# Designing a minibinder against ribosome-binding factor A

How can a small helical protein fit a surface that is partly charged and partly greasy? That is the problem posed by this site on ribosome-binding factor A from Clostridia, where acidic and basic helical side chains lie beside strands with nonpolar groups and exposed backbone. Every structure here is predicted, and every verdict on binding is computed from those structures rather than measured.

The target sequence: MPKYRRARINDEVARVLADALRNVKDHRIRDQIITITSCDVSGDLRFAKVYFSVYGADHETIKEIKKGLYSAQGFLRHALAEEINLRITPELTFEYDNAMERGAHISELLKKASIPEELESDLEDAEGEESDDDEEQ

The starting binder, three helices in 77 residues: GPAEERALKEELLDLNERAVRARAEEDDAAMIRTLREMLSAAARMERAGLPKLADFMMAHVDYWYASFVQSRRERQQ

This is the structural model for those sequences.
Amino acid sequence: MPKYRRARINDEVARVLADALRNVKDHRIRDQIITITSCDVSGDLRFAKVYFSVYGADHETIKEIKKGLYSAQGFLRHALAEEINLRITPELTFEYDNAMERGAHISELLKKASIPEELESDLEDAEGEESDDDEEQ
Amino acid sequence: GPAEERALKEELLDLNERAVRARAEEDDAAMIRTLREMLSAAARMERAGLPKLADFMMAHVDYWYASFVQSRRERQQ
Repeated sequence: MPKYRRARINDEVARVLADALRNVKDHRIRDQIITITSCDVSGDLRFAKVYFSVYGADHETIKEIKKGLYSAQGFLRHALAEEINLRITPELTFEYDNAMERGAHISELLKKASIPEELESDLEDAEGEESDDDEEQ
Repeated sequence: GPAEERALKEELLDLNERAVRARAEEDDAAMIRTLREMLSAAARMERAGLPKLADFMMAHVDYWYASFVQSRRERQQ
């Protein structure tokens, strides 16, 4: 069995859920553009908080999407169980991430297809990983 | 048109999934390529007359770049 690492588990769960979400049949999900970027899996693997964002949705639509996500929990947990070899499959809760409601300001700065030099410099350092196994309990 | 809009929305989903994968694998080169493709997609969304979709794409660029910088900082400790 792979060694447990909470950050790695979070990222793997987010990856599987992001892919599985595209196959949910519920109309409250199917007709929307929804992204999953991160999740926070509890240390005992019993719970996972899943962060999602929605394109162009008002508050009422976000409420319906949340209901649809909870209705789809069985399908999503099945996808997790098939793809990730965890001792148990966590129960999912869903949190809307409103950080994606940014205005056009940053968009305008980046519309010229420019990558900041800092980002390119970070690419040159990509080989040097000093990331220890920092686990949050 | 509607076909182009659908394709651009699918590209957004594909790019986000690639970013999630790049973070999970700590593949910095893949993350940088993904960010560049997100910027290109946002520009195409603007030219297609979809500025709100482009803004949503750019919000993902901001998220993933911040996540990337933070991950790099933590790995350098």

Each variant is compared with the template, meaning the best design so far.

## The binder's third helix

What follows from changing leucine 53 to phenylalanine, arginine 75 to asparagine and glutamine 77 to tyrosine? Predicted affinity decreases sharply, and the template stays. Leu53 rests on target Tyr55; the larger ring also reaches target Ile33, but the binder shifts and its Lys9 leaves Tyr55. Positions 75 and 77 make no steady contact before or after. Crowding by the ring is plausible, though no edit is isolated.

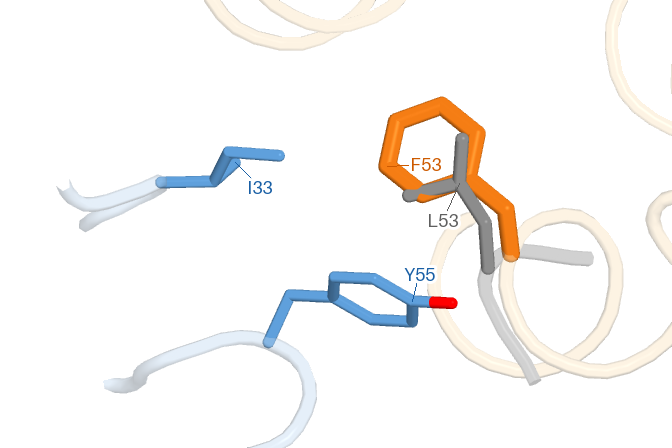
Leucine 53 to phenylalanine beside target Ile33 and Tyr55, with the old side chain gray, the new one orange and target residues blue. Here and below, any dashes link polar atoms that lie close in one sampled model; a bond that most other predictions lack is treated as absent in the text.

How does aspartate 62 to glutamate fare? It is predicted to be advantageous and becomes the template. Both acids lie against target Ile106, but with the longer one the binder shifts. Its Arg72 gains a salt bridge to target Asp122, while its Ile32 and Phe68 leave target Leu119. The benefit may come from this repositioning.

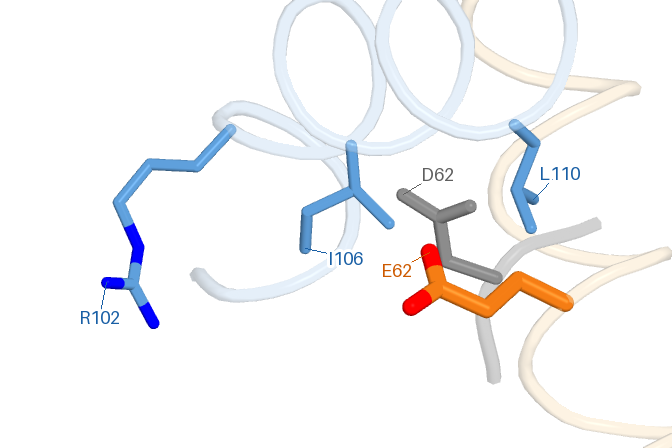
Aspartate 62 to glutamate with target Arg102, Ile106 and Leu110.

## Helix 1 and the target's charged helix

What does valine 20 to aspartate do? The variant badly underperforms in silico and is dropped. Val20 sits against target Ala14 and Arg15, whereas the aspartate variant cannot be placed reliably at all. Burying a carboxylate in this small nonpolar niche probably costs more than the nearby arginine can repay.

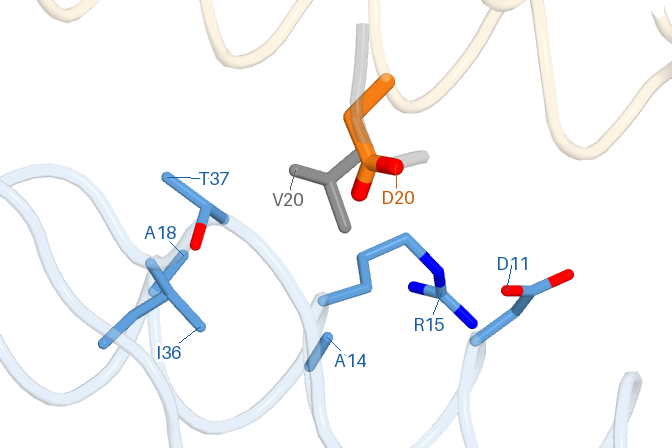
Valine 20 to aspartate among target Asp11, Ala14, Arg15, Ala18, Ile36 and Thr37.

What if glutamate 17 to glutamine comes with arginine 23 to methionine and alanine 59 to glycine? The combination is predicted to be damaging and is not kept. Glu17 forms a salt bridge with target Arg22 but lies near the like charge of target Asp19; glutamine hydrogen-bonds to both. Met23, however, gives up arginine's salt bridge to target Asp11 and its hydrogen bond to the Thr37 backbone. Gly59 only grazes target Met100, where alanine packed. These losses may outweigh the gain.

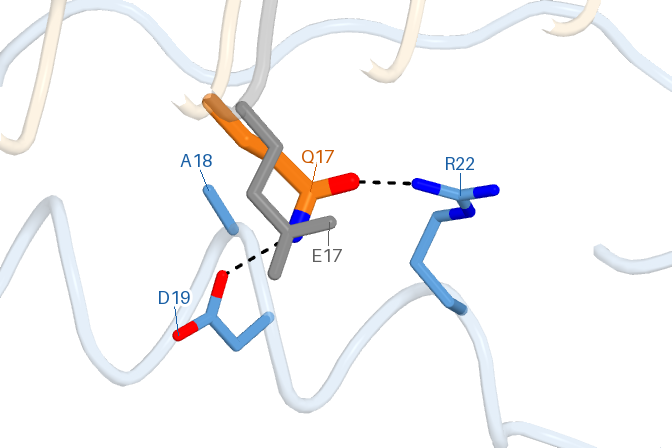
Glutamate 17 to glutamine with target Ala18, Asp19 and Arg22.

And glutamate 17 to lysine, with arginine 23 to methionine and leucine 53 to valine? Predicted affinity decreases steeply, so the template stands. The binder settles in a different orientation, and none of the new side chains holds a steady contact. The old links to target Arg22, Asp11 and Tyr55 vanish together, so blame cannot be apportioned.

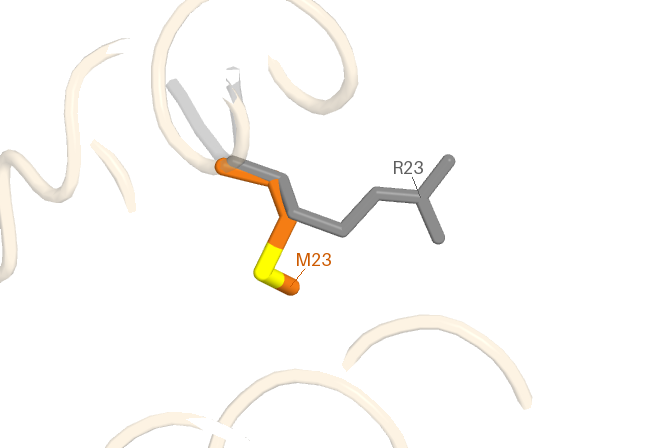
Arginine 23 to methionine, with the old binder laid onto the new pose and no target residue close enough to draw.

How does glutamate 17 to glutamine perform alone? It outperforms the template in silico and replaces it. A neutral amide both donates and accepts hydrogen bonds, letting it bridge target Asp19 and Arg22 without repelling either. Binder Arg21 also gains a salt bridge to Asp19, although Arg23 loses its backbone hydrogen bond. The earlier glutamine variant's deficit therefore seems to lie with its edits at 23 or 59.

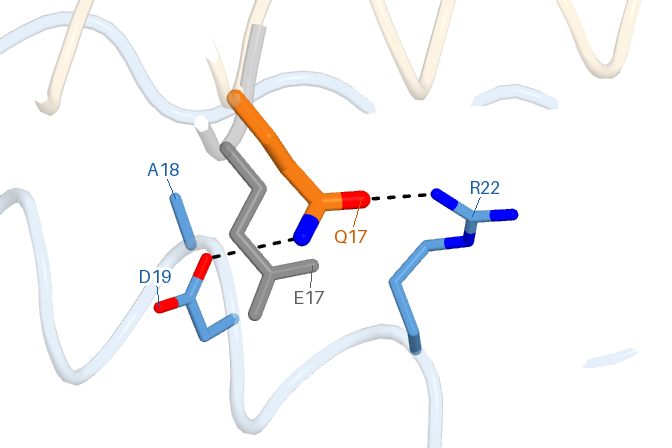
Glutamate 17 to glutamine as a single edit, beside target Ala18, Asp19 and Arg22.

What comes of alanine 24 to arginine? The edit is predicted to be severely damaging and is discarded. Alanine's methyl group tucks against target Asp11 and Arg15; with arginine, no dependable complex emerges. The helices probably approach too closely here for a long side chain, which would also add positive charge near Arg15.

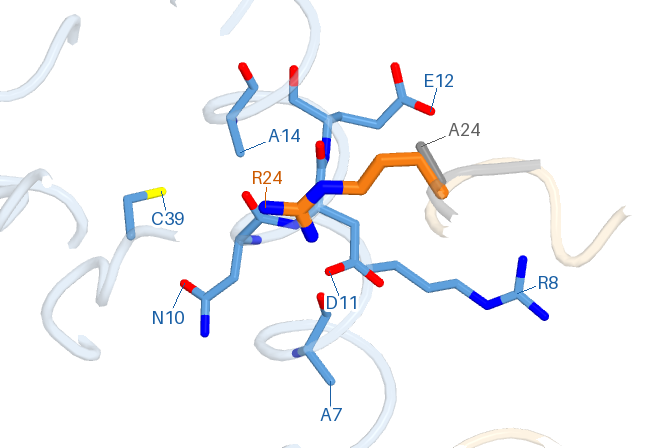
Alanine 24 to arginine, with the variant laid onto the earlier design's pose near target Arg8, Asp11, Glu12 and Ala14.

Where does valine 20 to tyrosine lead? Predicted affinity decreases greatly, and valine stays. Tyrosine retains the contacts with target Ala14 and Arg15, reaches Ala18 and hydrogen-bonds to the Ile36 backbone. But binder Asn16 loses its own bond to that backbone and its contact with target Thr35, and Gln17 loses its bond to Asp19. Taken with the aspartate result, this suggests a niche suited to something both small and nonpolar.

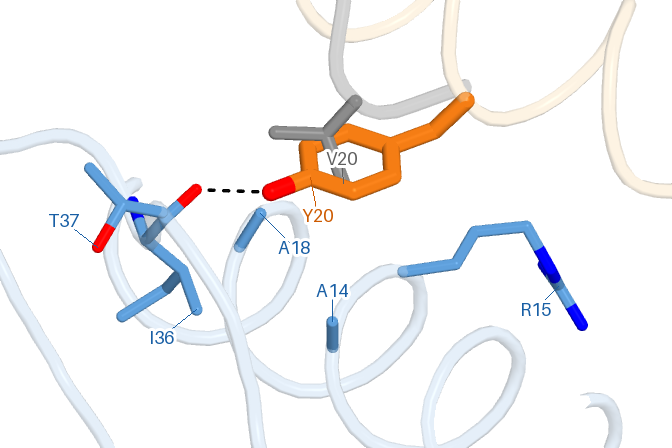
Valine 20 to tyrosine among target Ala14, Arg15, Ala18, Ile36 and Thr37.

What about glutamine 17 to methionine? It underperforms in silico and is not adopted. Methionine lies along target Arg15, Ala18 and Asp19 but cannot replace the amide's hydrogen bonds to Asp19 and Arg22. Binder Leu13 also loses touch with Arg22. Removing the negative charge is apparently only part of what glutamine offers.

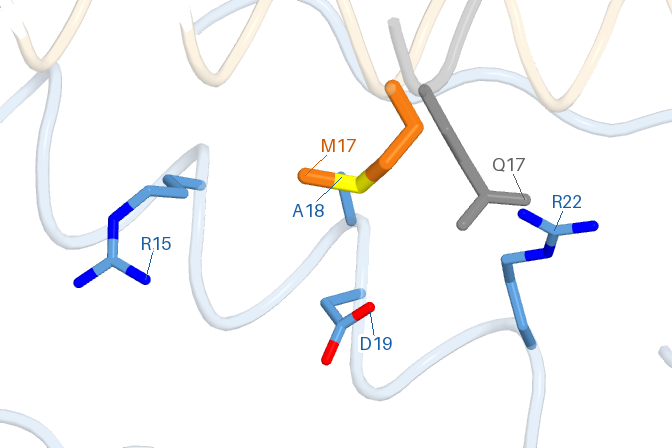
Glutamine 17 to methionine with target Arg15, Ala18, Asp19 and Arg22.

## The target's strands and C-terminal region

What is the effect of methionine 58 to leucine? It is predicted to be tolerated, with essentially no change, and the template keeps methionine. Both side chains touch target Ser107, leucine trades Leu110 for Lys111, and binder Asp55 gains a salt bridge to Lys111. This position seems to accept either nonpolar shape.

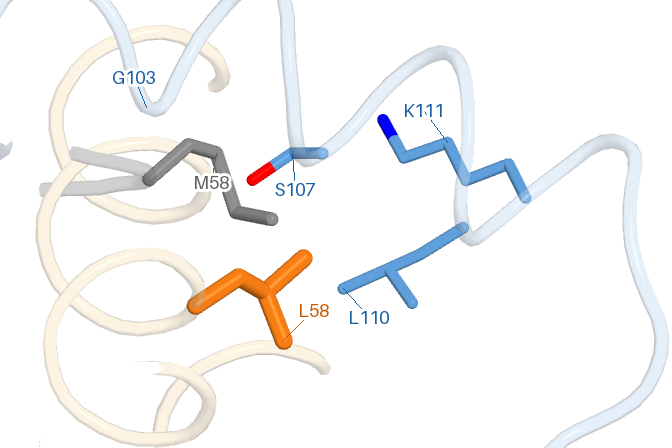
Methionine 58 to leucine near target Gly103, Ser107, Leu110 and Lys111.

How do glutamate 10 to tyrosine, asparagine 16 to leucine and arginine 36 to aspartate fare together? They are predicted to be highly damaging and are set aside. Tyr10 forfeits the salt bridge to target Arg22. Leu16 still touches target Thr35 but has no amide to bond with the Ile36 backbone. Position 36 makes no steady contact either way. The binder shifts, pulling its Phe56 off target Ser53 and Met100, perhaps because those polar anchors had held it in register.

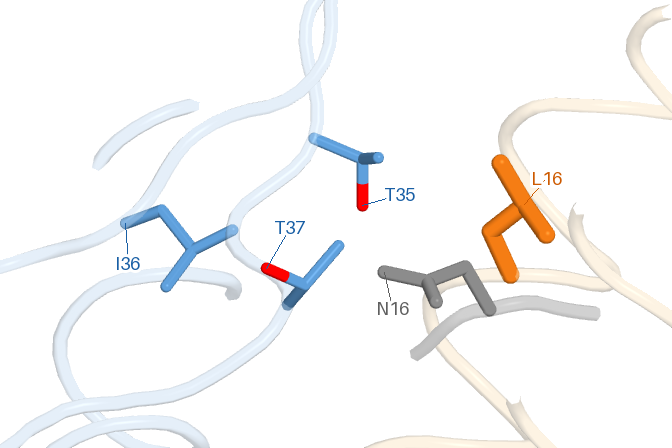
Asparagine 16 to leucine beside target Thr35, Ile36 and Thr37.

What happens with leucine 13 to isoleucine, alanine 29 to proline and valine 61 to isoleucine? Predicted affinity decreases, leaving the template in place. Ile13 meets target Arg22 and Ile33 as leucine did, and the other positions have no steady target contact before or after. The contacts offer no clear explanation; proline and β-branched residues can strain helices, so the cost may be internal.

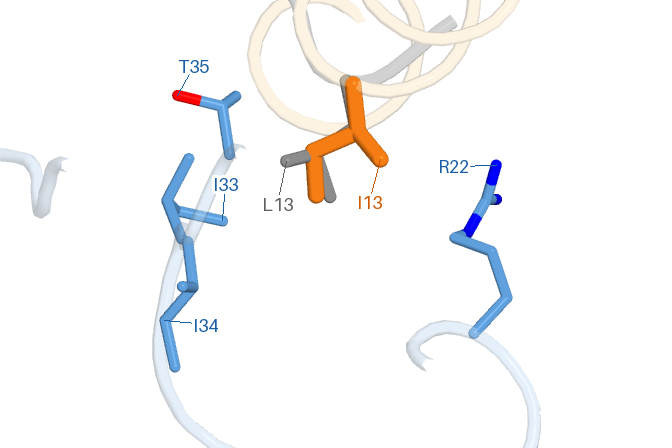
Leucine 13 to isoleucine near target Arg22, Ile33, Ile34 and Thr35.

Consider aspartate 27 to asparagine, alanine 29 to valine and phenylalanine 56 to histidine: what results? The variant underperforms by a wide margin in silico and goes no further. No reliable docking arrangement remains. Of the original residues, only Phe56 holds the target, covering Ser53, Val54, Tyr55 and Met100. A smaller, more polar ring on this patch is the likeliest cause, though it is not tested alone.

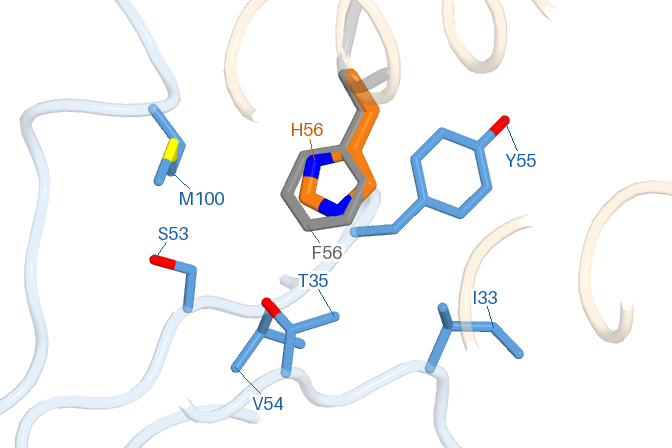
Phenylalanine 56 to histidine, with the variant laid onto the earlier design's pose near target Ser53, Val54, Tyr55 and Met100.

What do arginine 23 to histidine, glutamate 62 to aspartate and tyrosine 65 to glutamate bring? The set is predicted to be damaging, and the template holds. His23 hydrogen-bonds to target Asp11 but loses the salt bridge. Asp62 no longer touches target Ile106, while Glu65, unlike the tyrosine, meets nonpolar target Leu119. The binder shifts. The weaker charge pairing and the reversal of the earlier gain at 62 could both contribute.

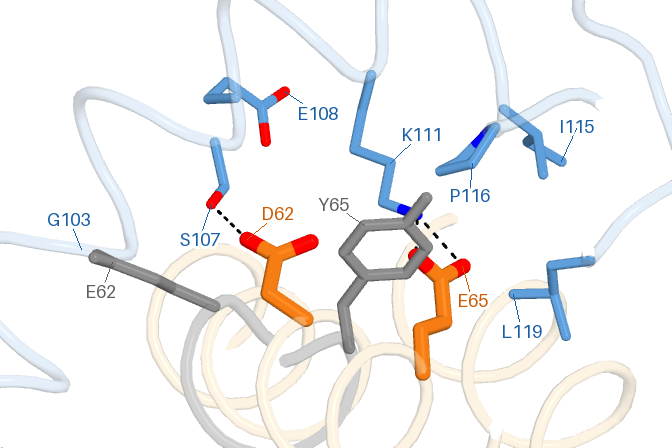
Glutamate 62 to aspartate and tyrosine 65 to glutamate near target Gly103, Ser107, Lys111, Ile115 and Leu119.

## Helix 3 and its neighbors on the target

What is the outcome of lysine 52 to glycine, aspartate 55 to isoleucine and alanine 59 to glycine? Predicted affinity increases, and this variant becomes the template. Position 52 merely brushes target Tyr55 either way. Asp55 touched target Ala104, whereas Ile55 lies against Gly103 and His105. Gly59 has only glancing contact with target Met100, where alanine packed, and with Gly103. Binder Met58 takes over from Glu62 on target Ile106, and Arg23 regains its bond to the Thr37 backbone. A nonpolar side chain and extra room may help the target's loop settle, but no single edit can be credited.

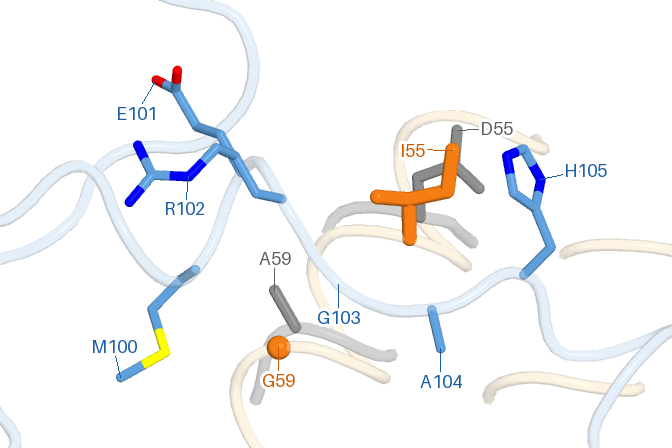
Aspartate 55 to isoleucine and alanine 59 to glycine beside target residues Met100 through His105.

How does phenylalanine 68 to asparagine compare? It is predicted to be tolerated, making no real difference, and is not carried forward. The ring only skims target Asp122, and asparagine makes no steady contact, while binder Arg36 gains a salt bridge to target Glu127. This peripheral position appears to contribute little.

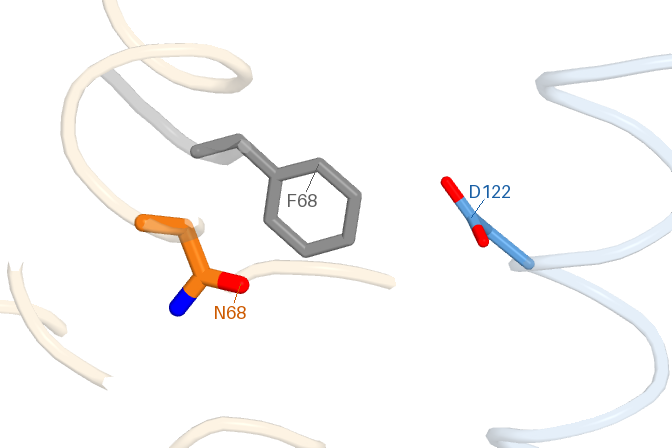
Phenylalanine 68 to asparagine near target Asp122.

What follows from glutamate 26 to glutamine, phenylalanine 56 to methionine and arginine 72 to lysine? Predicted affinity decreases markedly, and the template is retained. None of the replacements keeps a steady contact. Gone are the salt bridges from Glu26 to target Arg8 and from Arg72 to target Asp122, along with Phe56's cover of the strand and Met100. The result fits a need for phenylalanine, but the lost charge pairs could matter too.

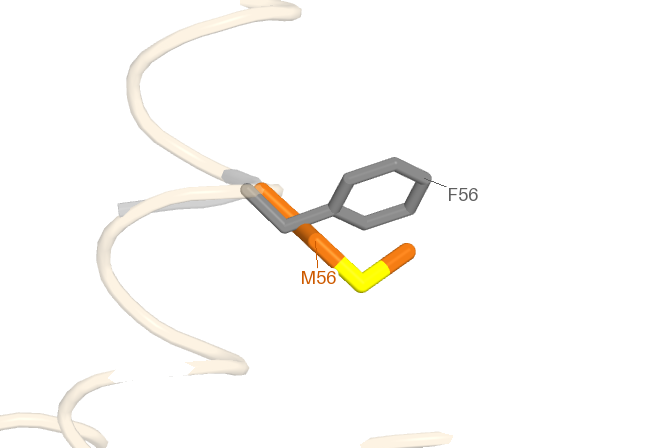
Phenylalanine 56 to methionine, with the old binder laid onto the new pose and no target residue close enough to draw.

## What this target wants

The best design carries glutamate 17 to glutamine, lysine 52 to glycine, aspartate 55 to isoleucine, alanine 59 to glycine and aspartate 62 to glutamate. It far outperforms the starting binder in silico, and its interface is predicted with confidence.

Its sequence: GPAEERALKEELLDLNQRAVRARAEEDDAAMIRTLREMLSAAARMERAGLPGLAIFMMGHVEYWYASFVQSRRERQQ

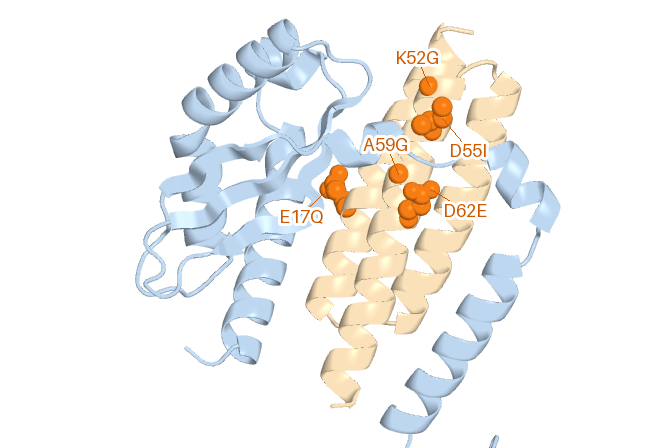
The whole final complex, with the target pale blue, the binder pale orange and side chains that differ from the start as orange spheres.

On binder helix 1, the predictions favor a neutral amide at 17 between target Asp19 and Arg22, with small nonpolar residues at 20 and 24. Variants with several edits also support, less directly, keeping Glu10 against target Arg22, Asn16 on the Ile36 backbone and Arg23 paired with Asp11.

On helix 3, they favor glutamate over aspartate at 62, and Gly52, Ile55 and Gly59 as a set. Leu53 on target Tyr55 and Phe56 across the strand and Met100 appear worth preserving, although neither is edited alone. Binder His60, Tyr63 and Trp64 also meet the target's strands but remain untested. Positions 58 and 68 allow some freedom.

The predictions argue against a negative charge or a large ring at 20, a long basic side chain at 24, and new packing that comes at the expense of well-placed hydrogen bonds.